# Reading a nanobody interface through its mutants

The target is a bacterial DUF2493 domain-containing protein: MFKVVVAGGRDFNDYELLKETLNHLLQKKLPDVEIVSGAARGADSLGERYAQELDLSLHRKPAYWEKLGKSDGYRRNAEMAKYADAAVCFWDGKSKGTKHMIDLAEKEGLQIKVIKY

The starting binder is a nanobody: QVQLQESGGGLVQAGGSLRLSCAASGTTVSDNSMGWYRQAPGKERELVAGIRLAGTTDYADSVKGRFTISRDNAKNTVYLQMNSLKPEDTAVYYCAVKRNNIFGRPGEYPYWGQGTQVTVSS

Structure prediction before any mutation:
Amino acid sequence: MFKVVVAGGRDFNDYELLKETLNHLLQKKLPDVEIVSGAARGADSLGERYAQELDLSLHRKPAYWEKLGKSDGYRRNAEMAKYADAAVCFWDGKSKGTKHMIDLAEKEGLQIKVIKY
Amino acid sequence: QVQLQESGGGLVQAGGSLRLSCAASGTTVSDNSMGWYRQAPGKERELVAGIRLAGTTDYADSVKGRFTISRDNAKNTVYLQMNSLKPEDTAVYYCAVKRNNIFGRPGEYPYWGQGTQVTVSS
Repeated sequence: MFKVVVAGGRDFNDYELLKETLNHLLQKKLPDVEIVSGAARGADSLGERYAQELDLSLHRKPAYWEKLGKSDGYRRNAEMAKYADAAVCFWDGKSKGTKHMIDLAEKEGLQIKVIKY
Repeated sequence: QVQLQESGGGLVQAGGSLRLSCAASGTTVSDNSMGWYRQAPGKERELVAGIRLAGTTDYADSVKGRFTISRDNAKNTVYLQMNSLKPEDTAVYYCAVKRNNIFGRPGEYPYWGQGTQVTVSS
């Protein structure tokens, strides 16, 4: 099963762009795909919607509330990068969280597509 | 097919500056991890500066504070600004596409440019 992180800005709301992007990038892997989500608003939530609509496997890695720090989102990103085979990131060019996810995916050797919005 | 064309090398006095350029074709510099490497006679090729997909830069300790890597996406070009040059910086400098980060694109990485000579006289 090909595991794909779908991540990006919390203000990203273009589902049709996300759907077209994922359909194109995953065309030779579908339906044997698992969407990996950080369970945040925006791109994460739209990635979950994509998995639901196509009846794909979904793996959610929300941040741990017990630590209550912004760094818990960064640790969660690291776990996703080690788990997945690829990442598709929707980035406004400014978000530090999305930049961190891109950097981690690159460090772990994932296949990566960054979509600027 | 990926092609990288370096320019801007030459002879410069110690303390001087040069700016190297790497024009890419067959790929988009912003879709790849790009780097500048150098090789002096009798030595191994070493990474001098890298720029990652999200713009994070990395530098060899020997050039930190003197060299700056950047890219111009509109010109599909990567630059290396080299200031306060030392005779020890004398080498052939190579532009490289360090790895394929794009879905479904096969190829042997890194892709190398032809190299440009930098000579720093004392």

The site spans a target helix carrying Asp103 and Glu106, a strand carrying Ile112 and Lys113, and a nearby hydrophobic patch that includes Phe2 and Leu25. The nanobody's CDR1 and CDR2 loops meet the helix, while CDR3 reaches the strand and patch.

All structures and binding effects here come from computation and have not been tested experimentally. Numbering is sequential along each chain, with no antibody scheme. Every mutation is in the binder, and each mutant is compared with the parent, the best design so far.

## 1. Does Leu53 to Arg give better predicted affinity than the parent has?

No, predicted affinity is far poorer. In CDR2, Leu53 rests against the target's Ile102 and Ile112, and its backbone hydrogen-bonds to Glu106. The mutant has no reliable pose, perhaps because a long, charged side chain suits those greasy neighbors badly.

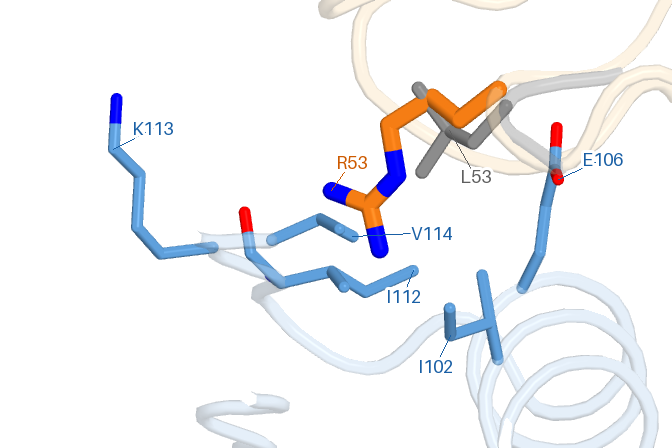
Leu53 to Arg overlaid on the parent's pose near target Ile102, Glu106 and Ile112, with the old side chain gray, the new orange and target residues blue. Each close-up shows one of several predicted models, with close polar atoms joined by dashes; a bond that most other predictions lack is treated as absent in the text.

## 2. Would Ser33 to Asn make modeled binding worse or better?

Much worse. Ser33 in CDR1 hydrogen-bonds to the target's Glu106, and with asparagine the complex cannot be placed confidently. An amide can donate hydrogen bonds too, so serine's short reach may be what matters.

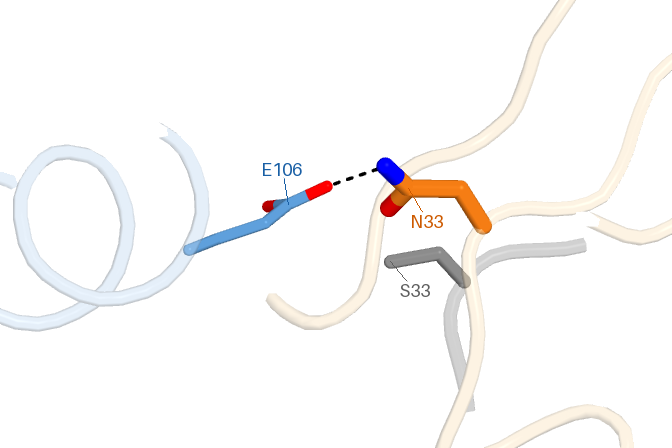
Ser33 to Asn beside target Glu106.

## 3. Does Thr56 to Ser weaken the predicted hold on the target?

Yes, the predicted hold weakens. This CDR2 position trades its hydrogen bond to the target's Asp103 for one to Lys99, while binder Asp31 gains a salt bridge to target Lys113. Threonine's methyl group may help aim its hydroxyl at the aspartate.

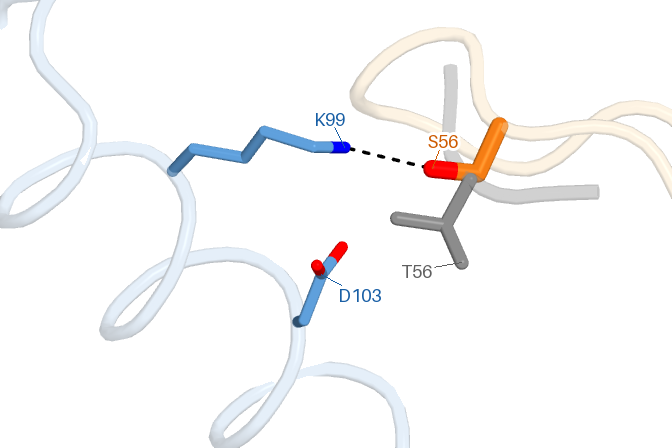
Thr56 to Ser with target Lys99 and Asp103.

## 4. Does Asp31 to Ser improve predicted affinity?

No, predicted affinity drops. Asp31 in CDR1 only grazes the target's Lys113, and serine makes no lasting contact. Opposite charges attract even without close packing, which could explain the cost.

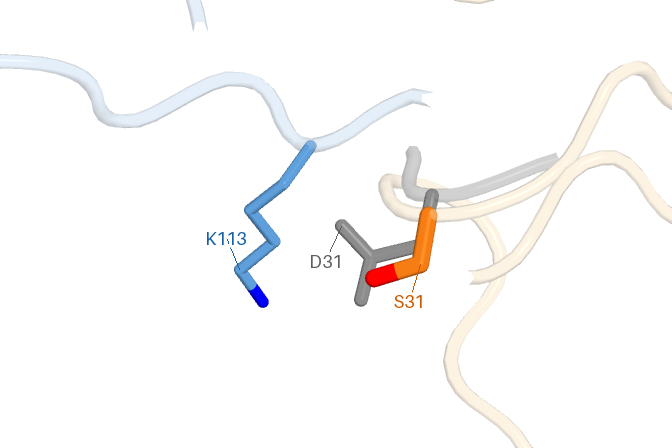
Asp31 to Ser near target Lys113.

## 5. Would Thr28 to Ser with Arg52 to Gly hurt or help modeled binding?

The pair helps in the model, and this mutant becomes the parent. Position 28 in CDR1 has no steady target contact before or after. In CDR2, Arg52 lies against the target's Glu106, which glycine hardly reaches. Glycine might relieve crowding or free the backbone, but neither mutation is tested alone.

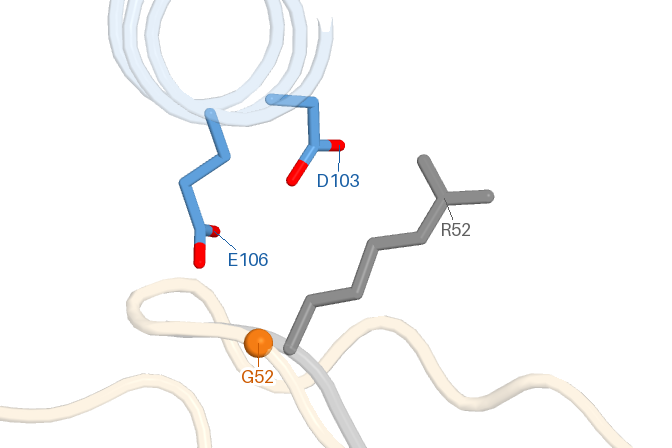
Arg52 to Gly near target Asp103 and Glu106.

## 6. Does Ser33 to Asp with Phe103 to Tyr loosen the predicted grip?

Yes, the predicted grip is far looser, and no dependable pose emerges. Aspartate replaces the hydrogen-bond donor facing the target's Glu106 with a like charge. Tyrosine adds a hydroxyl to a CDR3 ring nestled against target Phe2, Leu25, Ala86 and Val88. Either could be responsible.

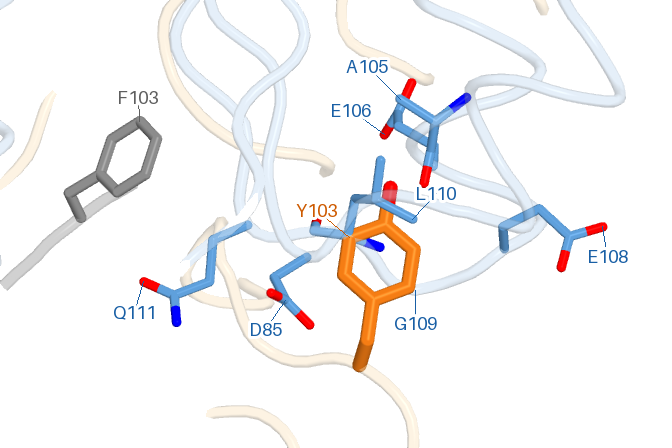
Phe103 to Tyr overlaid on the parent's pose, with target Asp85, Leu110 and Gln111 among the residues drawn.

## 7. Does Arg99 to Leu raise predicted affinity above the parent's?

Yes, predicted affinity rises, and the mutation is kept. Arg99 in CDR3 hydrogen-bonds to the backbone of the target's Gly109, whereas leucine has no steady contact.

The benefit seems indirect, through a rearranged loop. Binder Asn100 now packs against and hydrogen-bonds to target Gln111. The backbone of binder Asn101 bonds to target His24, though Asn101 stops packing against Ile112.

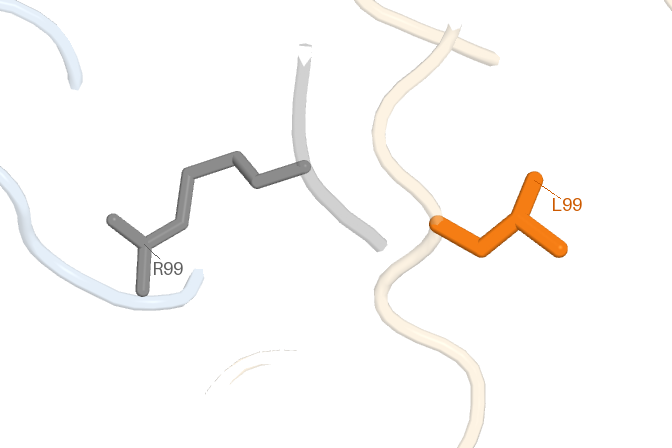
Arg99 to Leu, with the old binder overlaid on the new pose and no target residue close enough to draw.

## 8. Would Asn100 to Asp with Ile102 to Tyr make predicted binding worse or better?

Worse. Both sit in CDR3. Aspartate loses asparagine's contacts with the target's Gln111, plausibly because its side chain cannot donate a hydrogen bond. Tyrosine keeps isoleucine's contacts with target Gln27 and Lys28 and adds Leu25. Their separate effects are unknown.

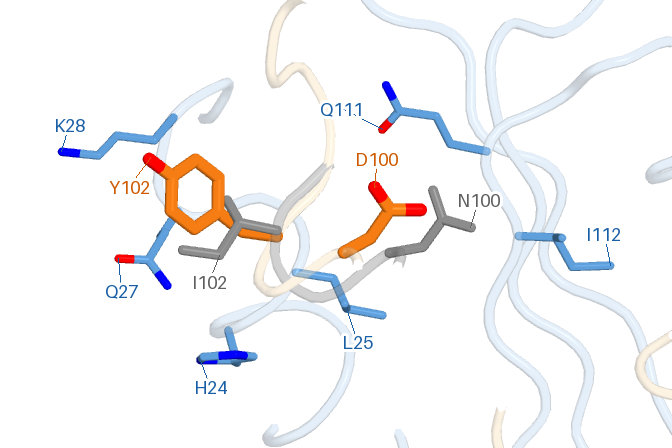
Asn100 to Asp and Ile102 to Tyr with target Leu25, Gln27, Lys28 and Gln111.

## 9. Does Phe103 to Ser reduce the modeled hold?

No, the modeled hold becomes firmer, giving a new parent. Phe103 covers the target's hydrophobic patch and bonds backbone to backbone with Leu25. Serine keeps none of that packing, and its backbone bonds to target Gln111.

The pose shifts, and the binder's Ile102 now occupies the patch. Binder Lys98 bonds to the backbone of target Leu110, Asn100 moves from target Gln111 to Lys113, and Asn101 lets go of His24. Removing the ring apparently lets CDR3 settle along the strand.

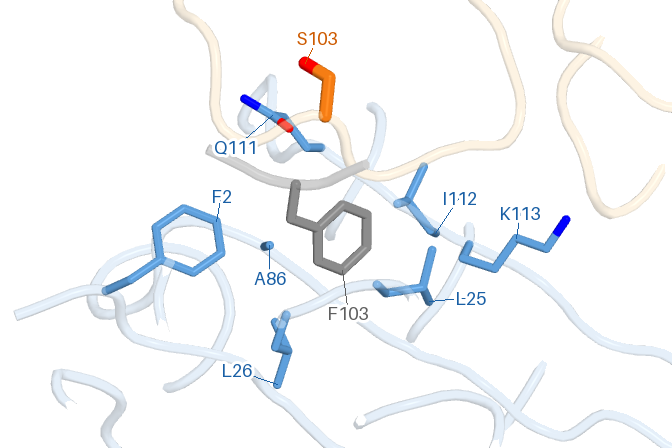
Phe103 to Ser with target Phe2, Leu25, Gln111 and Lys113.

## 10. Does Gly52 to Ser bring better predicted affinity?

No, predicted affinity is much poorer. Glycine only brushes the target's Glu106. Serine gains a hydrogen bond to target Asp103, but binder Lys98 loses its bond to Leu110. A side chain here may nudge the binder out of position.

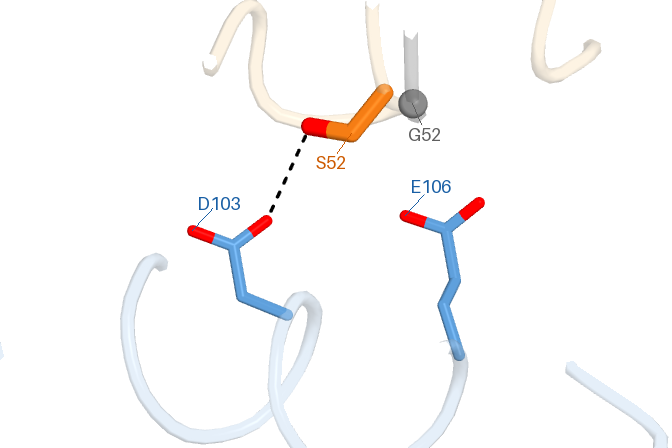
Gly52 to Ser with target Asp103 and Glu106.

## 11. Would Ala54 to Gln with Gly104 to Trp worsen or improve modeled binding?

Modeled binding worsens sharply, leaving no trustworthy pose. Ala54 in CDR2 tucks against the target's Trp91, Lys99 and Ile102, while the backbone of Gly104 in CDR3 bonds to target Gln111. Both replacements are much bulkier, so either may fail to fit.

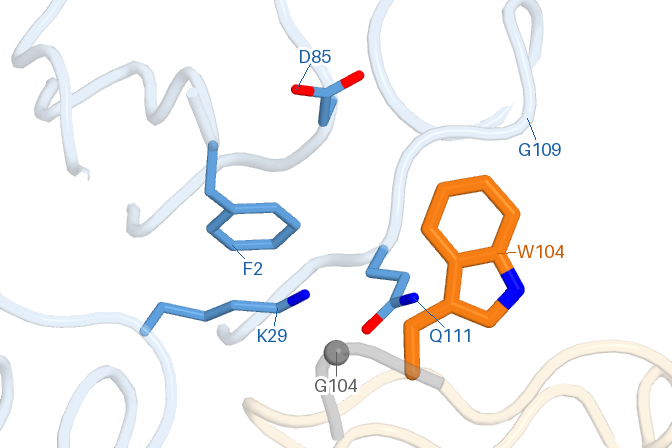
Gly104 to Trp overlaid on the parent's pose near target Phe2, Lys29 and Gln111.

## 12. Does Ile102 to Thr weaken the predicted hold?

Yes, the predicted hold is far weaker. The binder's isoleucine lies against the target's Phe2, Leu25, Ala86 and the strand, whereas threonine merely skims Leu110, Gln111 and Ile112. The pose shifts and CDR3 swaps several hydrogen bonds. Threonine is probably too small and polar to anchor the patch.

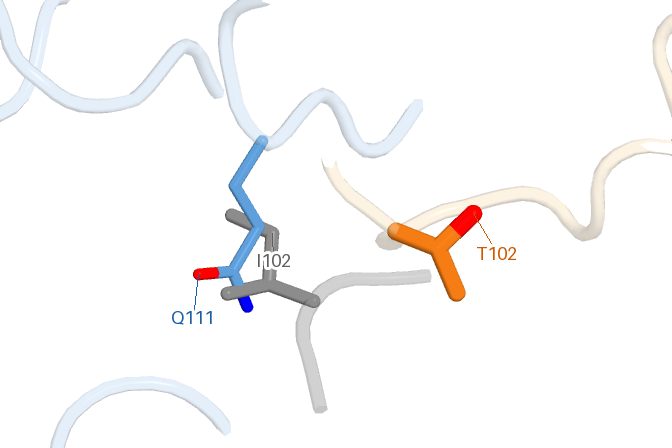
Ile102 to Thr near target Gln111, with the old binder overlaid on the new pose.

## 13. Does Leu53 to Val improve on the parent's predicted affinity?

No, predicted affinity falls a long way. Valine retains contact with the target's Glu106 and Val114 but misses Ile112. CDR3 makes some new strand contacts, yet binder Ser33 and Lys98 lose their hydrogen bonds. Leucine's reach seems to matter alongside its hydrophobicity.

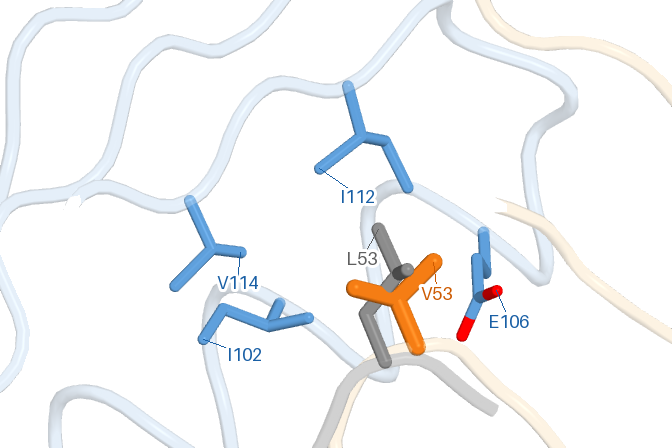
Leu53 to Val with target Glu106, Ile112 and Val114.

## 14. Would Asn100 to His make computed binding worse or better?

Far worse. Asn100 packs against the target's Lys113 and Val114, bonding to the former through its own backbone and to the latter's backbone through its side chain. Histidine just rests on Ile112, and binder Asn101 loses its backbone pairing with that residue. The ring probably cannot reproduce the amide's geometry.

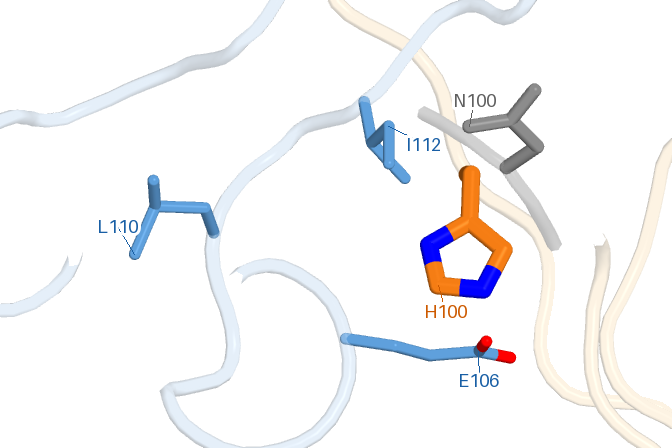
Asn100 to His near target Glu106, Leu110 and Ile112, with the old binder overlaid on the new pose.

## 15. Does Gly52 to Ala loosen the modeled grip?

Yes, the modeled grip loosens greatly. Both residues scarcely touch the target's Glu106, so local contacts explain little. Elsewhere, binder Leu53 leaves target Val114, and Lys98 and Asn100 lose bonds to Leu110 and Lys113. Together with the serine mutant, this suggests the current pose depends on glycine's size or flexibility.

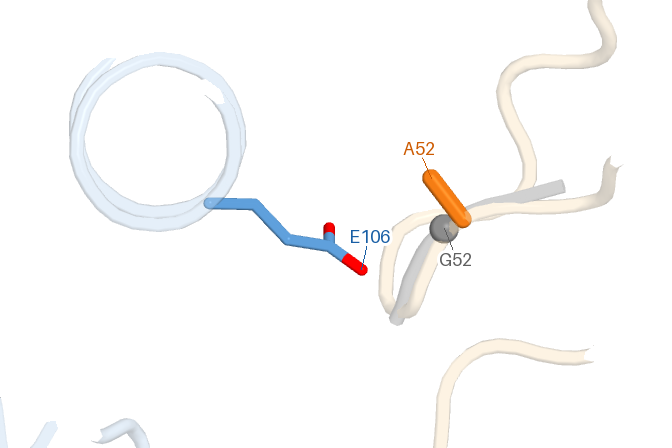
Gly52 to Ala beside target Glu106.

## 16. Does Ser33 to Gln with Thr56 to Met give better predicted affinity?

No, predicted affinity is far lower. Glutamine leans on the target's Glu106 without serine's hydrogen bond. Methionine touches target Asp103 and Lys107 but forfeits threonine's bonds to Lys99 and Asp103, and CDR3 loses strand bonds too. Packing seems a poor substitute for these hydroxyls, though the blame cannot be divided.

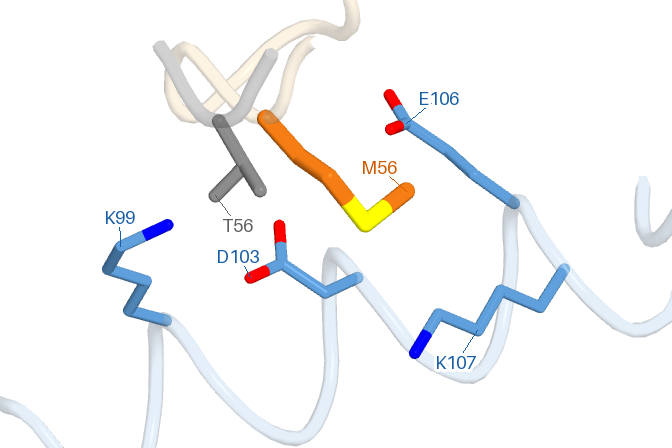
Thr56 to Met with target Lys99, Asp103, Glu106 and Lys107.

## 17. Would Leu53 to His with Thr56 to Ile hurt or help predicted binding?

The pair hurts predicted binding badly, and the pose becomes uncertain. Histidine puts a polar ring where leucine meets the target's Ile112 and Val114. Isoleucine removes the hydroxyl facing target Lys99 and Asp103. Either change could account for the loss.

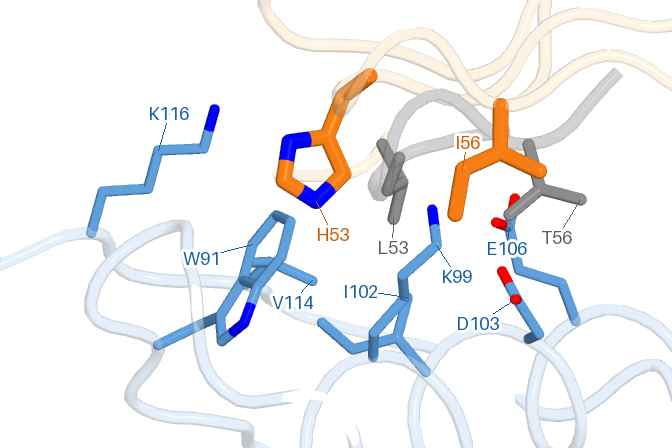
Leu53 to His and Thr56 to Ile overlaid on the parent's pose near target Lys99, Asp103, Glu106 and Val114.

## What this target wants

The best design is mutant 9, carrying Thr28 to Ser, Arg52 to Gly, Arg99 to Leu and Phe103 to Ser: QVQLQESGGGLVQAGGSLRLSCAASGTSVSDNSMGWYRQAPGKERELVAGIGLAGTTDYADSVKGRFTISRDNAKNTVYLQMNSLKPEDTAVYYCAVKLNNISGRPGEYPYWGQGTQVTVSS

It is predicted to bind far better than the starting nanobody, with a confidently modeled interface.

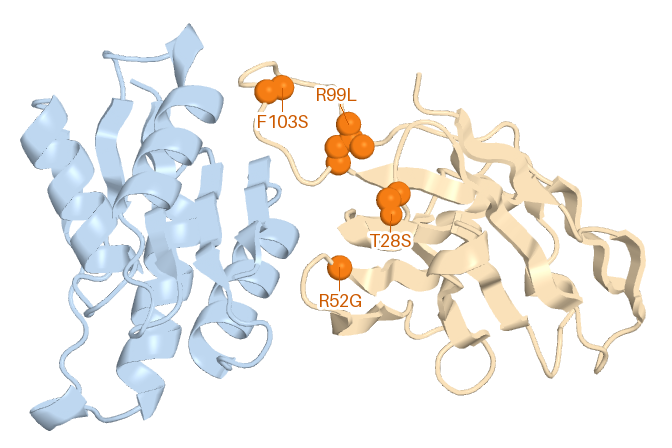
The final complex, with the target pale blue, the binder pale orange and the side chains that differ from the start as orange spheres.

Against the target's helix, the predictions favor small hydroxyl side chains: binder Ser33 for Glu106, and Thr56 for Lys99 and Asp103. Nearby, they favor glycine at binder position 52, leucine at 53 to reach target Ile112 and Val114, and probably a small residue at 54.

Along the target's strand, they favor a close-fitting CDR3. Binder Lys98 and the amide of Asn100 bond to target backbone, while the backbones of Asn101 and of Ser103 through Arg105 engage target Ile112 and Gln111. The binder's hydrophobic Ile102 covers the patch around target Phe2 and Leu25, with serine preferred at binder position 103 and leucine over arginine at 99.

The predictions argue against enlarging binder positions 33 or 52, shortening or charging 53, replacing threonine at 56, putting a ring at 100, making 102 small and polar, or removing the charge at 31. An extra contact seems to be worth little if it unseats the rest of the interface.